Editing a nanobody against a MerR family regulator

The starting design is a 119-residue nanobody that settles into no dependable position on its target, a MerR family transcriptional regulator from Actinomycetes. All structures and binding outcomes here are computed predictions, and none comes from an assay.

The target sequence: MTTPRYVLARRPGMQLDDFAKRCALHPDMVRRLVALGLVACQQDARGDLRFEPSALLTVGRIQRLRTGLGLNYAAIGLVLDLLDHIEELESDSRRRRASRWTSTS

The starting nanobody: QGQLVESGGGLVQPGGSLRLSCADAGSTFYRYNLAWYRQAPGKERELVARILPAGTTTYADFVKGRFTISRDNAKSTLYLQMNSLKPEDTAMYYCARRPAANENAPPYWGQGTRVTVSA

A model of the two together, with the target as the first chain:
């Protein structure tokens, strides 16, 4: 006799209203950030937006750029792209240094 | 850097199907408005379909439900499923991306993939 195996689904992301509360933003503002491509989300089967916890960090960065530097959202998008590019370059540099640490063959 | 590479074009009979792919080597695929355009010889490039970061899609009127645009952000790949192909669909097909936060930015274009629908 075999016990049914539960299919462990990935925990669904946070709903829009809950996510907006955690960001201290109106849900419409969160929708705008998604439409601008600044905050990632997924749609569930009903078409509702779902957010991973890492998106909270992204919103925090956006808010700091907005309030601390006074950037408009197009400029914020550019800064986020540049920061991602810098991380790629730094990651590549770490890999090249790691690959140079090889034993004599 | 950030090159868009289309594939999946070819020769197909009317009524047939093709699936186009566009791979983006860039780092932040999810932030872009993505689109397929096409250009027949001697014609201007025209929008076929567009998909926004949240998944909202827009189709040109001539598509009439025959094509489906989709994106897979985990694979940084844009798709166009083309069904019920007609000879008038013969064109070069290009993928394009533009930052969703700045629609005044010029699009970044792929090289294109050729689709030929011959009777």
């Amino acid at each position: 006799m075999t016990t049914p195996r539960y299919v462990l689904a990935r925990r669904p992301g946070m709903q829009l209203d809950d996510f907006a509360k955690r960001c201290a933003l109106h849900p419409d503002m969160v929708r705008r950030l998604v439409a601008l491509g600044l905050v990632a989300c997924q749609q569930d089967a009903r078409g509702d937006l779902r957010f991973e916890p890492s998106a909270l960090l992204t919103v925090g960065r956006i808010q700091r750029l907005r309030t601390g530097l006074g950037l408009n959202y197009a400029a914020i998008g550019l800064v986020l792209d540049l920061l991602d590019h810098i991380e790629e370059l730094e990651s590549d540099s770490r890999r090249r240094r790691a690959s140079r640490w090889t034993s004599t063959s | 850097q950030g090159q868009l590479v289309e594939s999946g074009g070819g020769l197909v009979q009317p009524g047939g199907s093709l699936r186009l792919s566009c791979a983006d080597a860039g780092s932040t695929f999810y932030r872009y408005n993505l689109a397929w355009y096409r250009q027949a010889p001697g014609k201007e490039r025209e929008l076929v379909a567009r998909i926004l970061p949240a998944g909202t899609t827009t189709y040109a009127d001539f598509v009439k439900g025959r094509f489906t645009i989709s994106r897979d952000n985990a694979k940084s790949t844009l798709y166009l499923q083309m069904n019920s192909l007609k000879p008038e669909d013969t064109a070069m097909y290009y993928c394009a991306r533009r930052p969703a936060a700045n629609e005044n930015a010029p699009p970044y274009w792929g090289q294109g993939t050729r689709v030929t629908v011959s009777a």

Residues are numbered sequentially along each chain, without an antibody numbering scheme. Each candidate is made from, and compared with, the best design so far, called the reference.

The first candidate combines T28K and Y30F in the binder's CDR1 loop, and likely wins on binding. A defined pose appears, with Lys28 against the target's Asp84 and Phe30 on its Gly37, Val39 and Ala40. Charge attraction and nonpolar packing could both contribute. Both edits enter the reference.

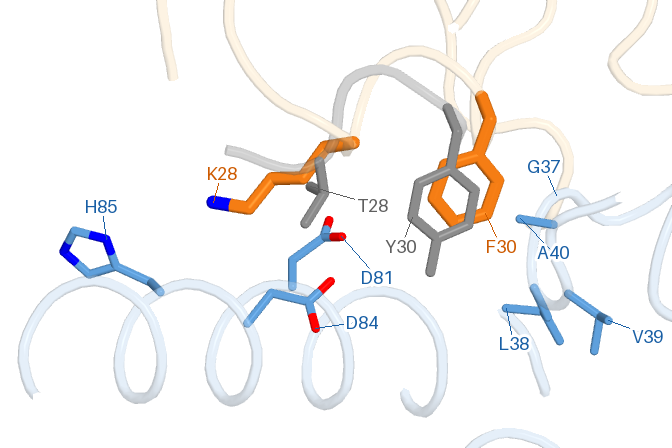
T28K and Y30F near target Gly37 to Ala40, Asp81 and Asp84, with old side chains gray, new ones orange and target residues blue. In every panel, a dashed line is a polar contact in that particular model; the text goes by what most predictions agree on, which may be fewer bonds.

Introducing R31V sharply lowers predicted affinity. The binder's Arg31 forms a salt bridge with target Asp81, hydrogen-bonds to the backbone of Gly37 and touches Leu80. Short, uncharged valine can supply neither polar interaction, which may be why the pose becomes uncertain.

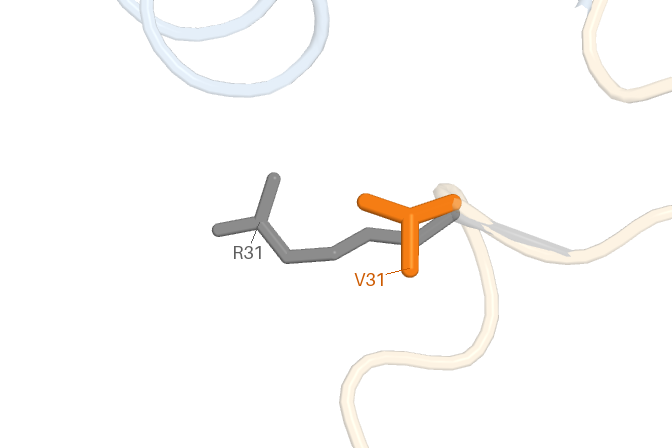
R31V, with the old binder overlaid on the new pose and no target residue close enough to draw.

Next comes K28T, and predicted affinity is roughly maintained. Threonine keeps lysine's contact with target Asp84 and hydrogen-bonds to Asp81, while binder Ser27 gains a hydrogen bond to target Glu88. Polar contacts seem able to replace the charge here. The reference keeps Lys28.

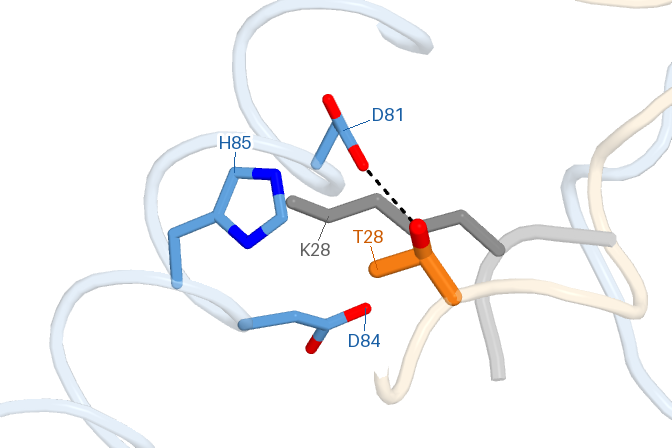
K28T beside target Asp81, Asp84 and His85.

The modelled affinity conferred by K28R with F30Y trails that of the reference. Lys28 and Phe30 rest on the target's Asp84 and the loop around its Val39, but their replacements leave no reliable pose. Either the broader charged group or the added hydroxyl could be responsible.

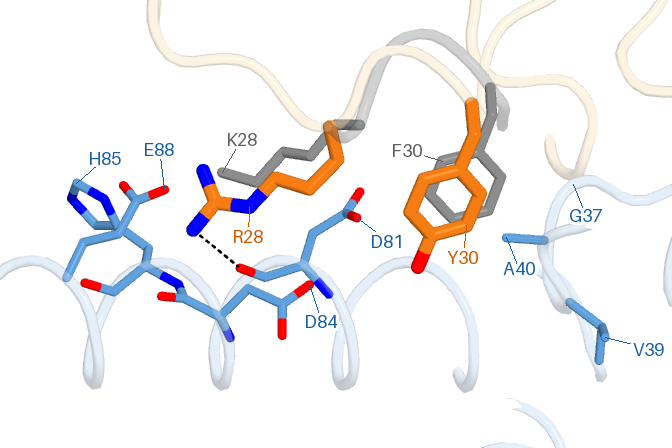
K28R and F30Y near target Gly37, Val39, Ala40, Asp81 and Asp84.

Introduced into CDR3, A100L is a large setback for predicted binding. Ala100 sits against target Leu36, and with leucine the binder cannot be placed with confidence. A hydrophobic neighbor does not guarantee room for a larger side chain, and this spot may be tight.

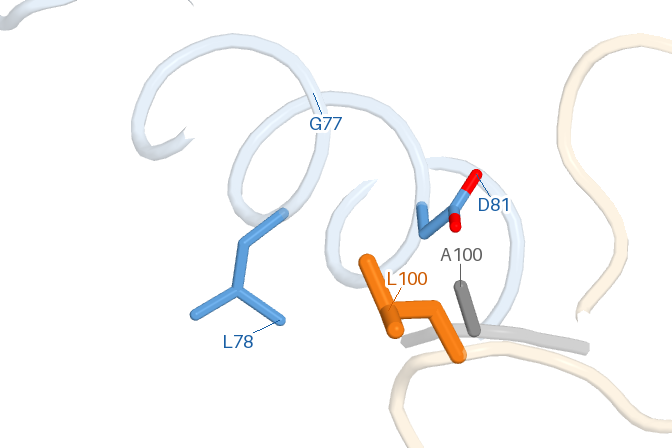
A100L near target Gly77, Leu78 and Asp81, with the old binder overlaid on the new pose.

Against the reference, A101L with N102L likely loses on binding by a wide margin. Ala101 shares a backbone hydrogen bond with target Leu36, and Asn102 touches target Ala74. With two leucines the pose is unresolved, perhaps through crowding, though neither edit can be blamed alone.

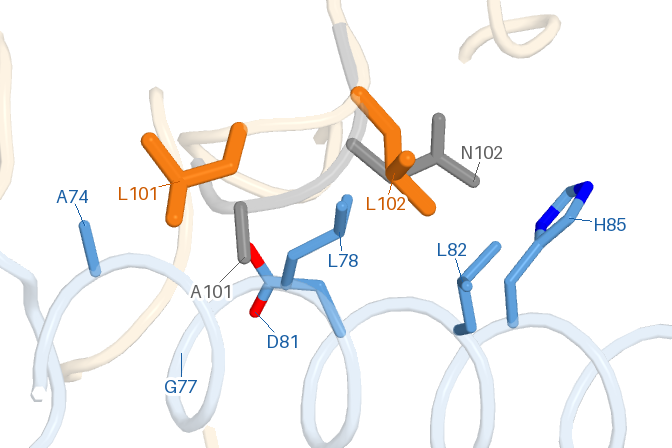
A101L and N102L near target Ala74, Leu78 and Asp81, with the old binder overlaid on the new pose.

Introducing Y32F keeps predicted affinity about level. Neither ring makes a lasting contact with the target from this CDR1 position, so the hydroxyl appears dispensable. Tyr32 stays in the reference.

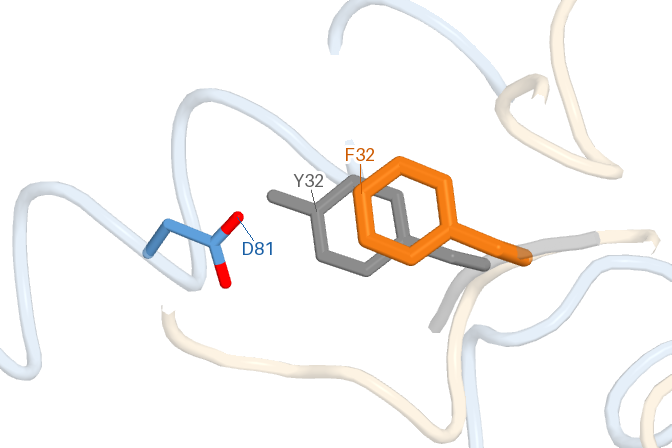
Y32F with target Asp81.

With P53Y in CDR2, computed affinity worsens greatly. Compact Pro53 lies against Gly37 in the target's loop, whereas the tyrosine version finds no convincing pose. The large ring may not fit, or CDR2 may need proline's backbone rigidity.

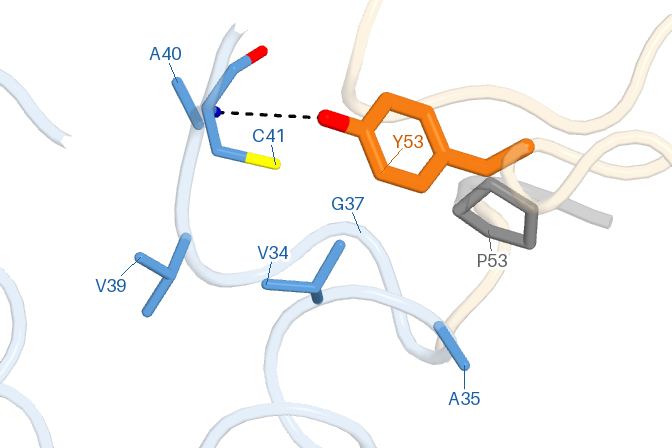
P53Y near target Val34, Ala35, Gly37 and Val39 to Cys41.

The expected affinity conferred by R31Y falls far below that of the reference. Arginine's links to target Asp81 and Gly37 again give way to an uncertain placement. Tyrosine is large and can donate a hydrogen bond, which suggests that those properties alone cannot replace arginine.

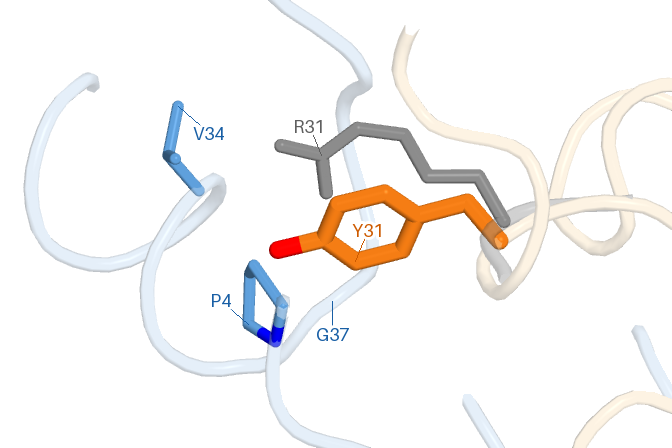
R31Y near target Pro4, Val34 and Gly37, with the old binder overlaid on the new pose.

Introduced into CDR2, G55F is an improvement for predicted binding. Glycine has no consistent target contact, while phenylalanine reaches the target's Cys41 and its strand residues Gln42, Gln43 and Leu49. Covering that surface apparently outweighs losing a hydrogen bond from binder Ala54's backbone to Gln43. Phe55 is carried forward.

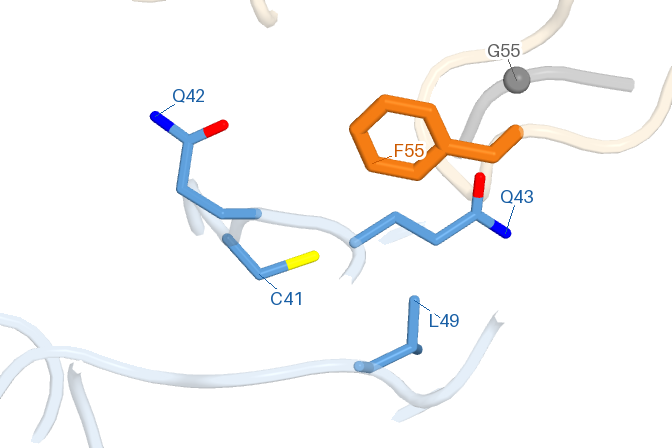
G55F beside target Cys41, Gln42, Gln43 and Leu49.

Against this reference, L52D likely wins on binding by a wide margin. Leucine makes no sustained contact, and aspartate only grazes target Ala35. Elsewhere, binder Arg31 and Ala54 gain packing against target Asp81 and Val34 respectively, while Phe30 leaves Gly37. These small shifts do not explain so large a gain. Asp52 joins the reference.

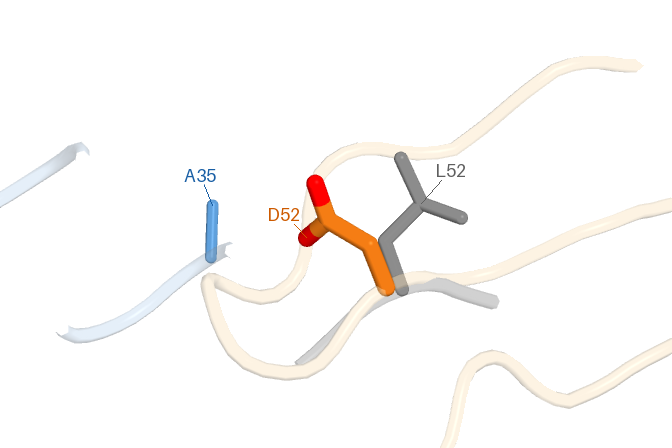
L52D beside target Ala35.

Introducing K28T and F55G together sharply lowers predicted affinity. Thr28 still touches target Asp84 but lacks the salt bridge Lys28 now makes there, and Gly55 gives up the target's Gln42, Gln43 and Leu49. The earlier single edits point to the missing ring as the main cost, although they were made on a different reference.

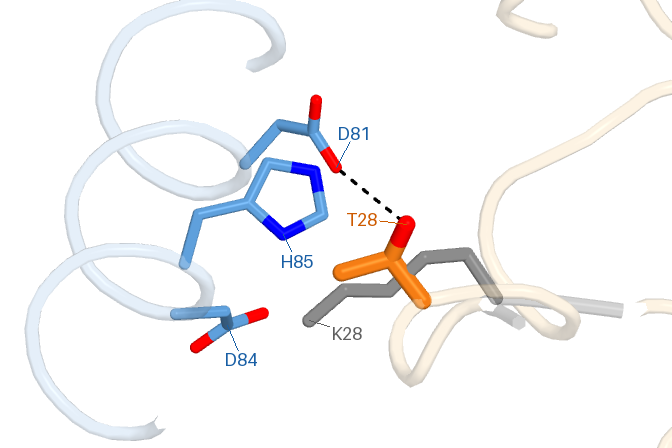
K28T near target Asp81, Asp84 and His85.

The next candidate carries A101G, and modelled affinity worsens. Alanine's backbone hydrogen bond to target Leu36 and its contact with Ala74 both disappear. Glycine has the atoms to make the same bond, so its flexibility may be letting CDR3 drift away.

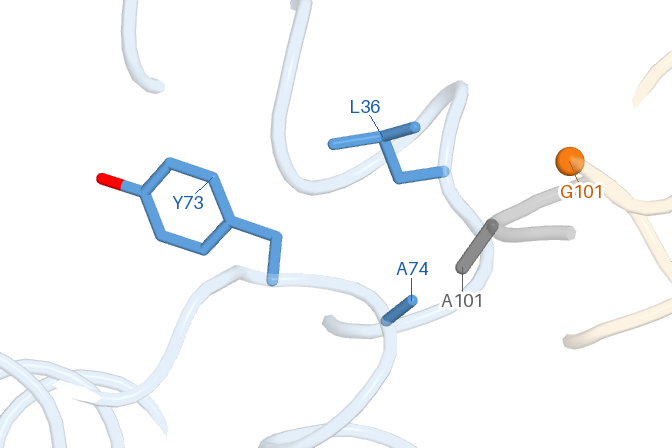
A101G with target Leu36, Tyr73 and Ala74.

The predicted affinity conferred by R31K with A100V lags far behind that of the reference. Lysine keeps the salt bridge to target Asp81 but loses arginine's hydrogen bond to Gly37. Valine still touches target Leu36, yet neighboring binder Ala101 loses its backbone bond to that residue. Even conservative edits can apparently disturb this fit, though their shares cannot be separated.

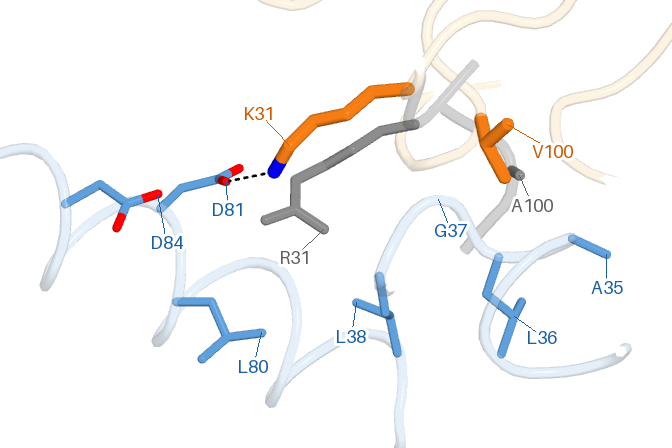
R31K and A100V near target Leu36, Gly37, Leu80 and Asp81.

Introduced alone, F30Y is a setback for predicted binding. Phenylalanine lies across target Val39 and Ala40, while tyrosine retains only Ala40. The hydroxyl probably suits this nonpolar patch poorly, in keeping with both paired edits at this position.

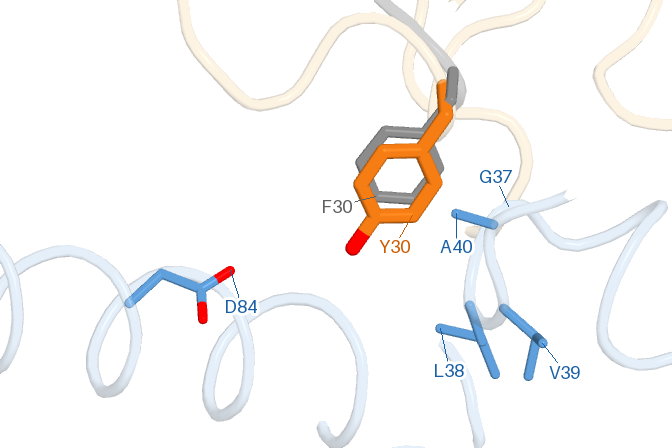
F30Y beside target Gly37 to Ala40 and Asp84.

Against the reference, F55Q likely loses on binding. Of the ring's target partners, Gln42, Gln43 and Leu49, glutamine holds only Gln43. A flexible polar side chain seems to cover these strands less well than a broad aromatic face.

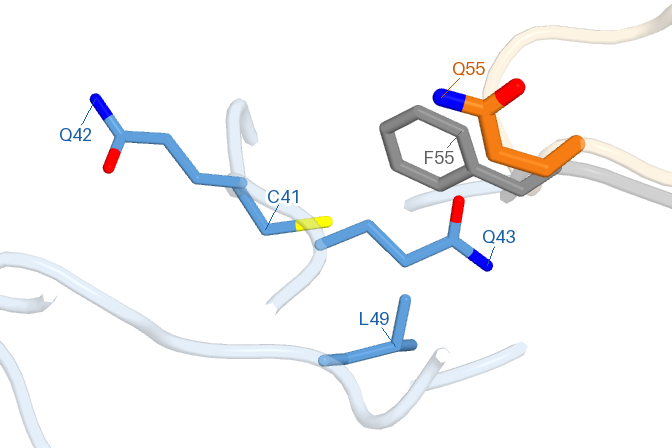
F55Q beside target Cys41, Gln42, Gln43 and Leu49.

Introducing A101L alone leaves expected affinity about the same. Leucine lacks alanine's backbone bond to target Leu36 but nestles among Leu36, Leu38, Tyr73 and Ala74, so wider packing may compensate. The earlier double-leucine loss may therefore reflect N102L, the combination or the older reference. Ala101 is retained.

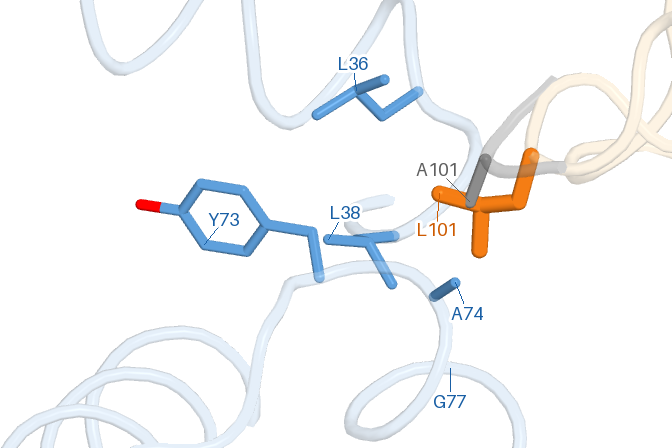
A101L among target Leu36, Leu38, Tyr73 and Ala74.

With T56Q and A101D together, computed affinity worsens. Binder Thr56 only brushes the target's own Arg31, and glutamine finds no regular partner. Asp101 loses alanine's backbone bond and merely skims target Leu36, Tyr73 and Ala74. A charge beside this largely nonpolar patch is a plausible cost, but neither edit is tested alone.

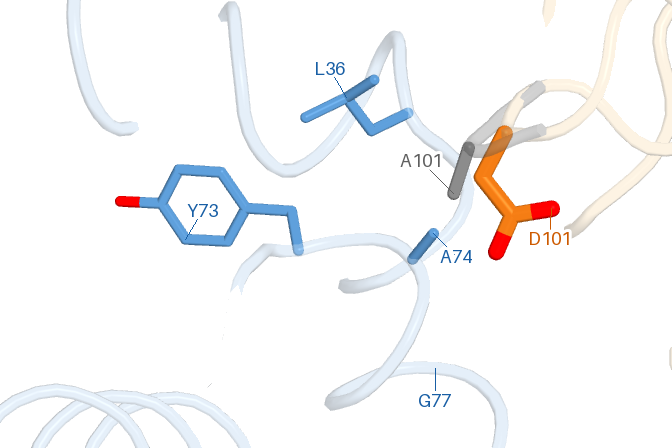
A101D near target Leu36, Tyr73 and Ala74.

The best design overall carries T28K, Y30F, L52D and G55F. It has a confidently modelled interface and is predicted to bind far better than the start.

Its sequence: QGQLVESGGGLVQPGGSLRLSCADAGSKFFRYNLAWYRQAPGKERELVARIDPAFTTTYADFVKGRFTISRDNAKSTLYLQMNSLKPEDTAMYYCARRPAANENAPPYWGQGTRVTVSA

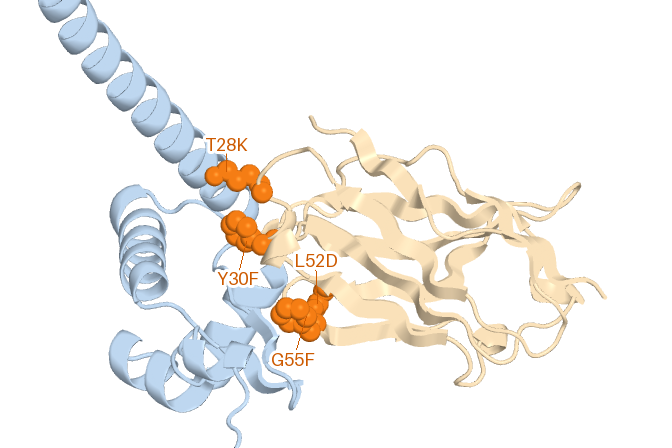
The whole final complex, with the target pale blue, the binder pale orange and the side chains that differ from the start as orange spheres.

The predictions favor a binder that grips the target from Val34 to Ala40 and reaches the surfaces on either side. In CDR1, that means arginine at 31 to link target Asp81 with the Gly37 backbone, phenylalanine at 30 on Val39 and Ala40, and lysine at 28 facing the acidic helix, where threonine can also serve. In CDR2, they favor compact Pro53 and Ala54 against the target and phenylalanine at 55 across its strands, along with aspartate at 52 for reasons the contacts leave open.

In CDR3, the predictions favor alanine at 100 against target Leu36, and alanine or leucine at 101. They argue against replacing binder Arg31, adding bulk at 53 or 100, putting a hydroxyl on the ring at 30 or removing the ring at 55. At 101, they disfavor glycine and possibly a negative charge.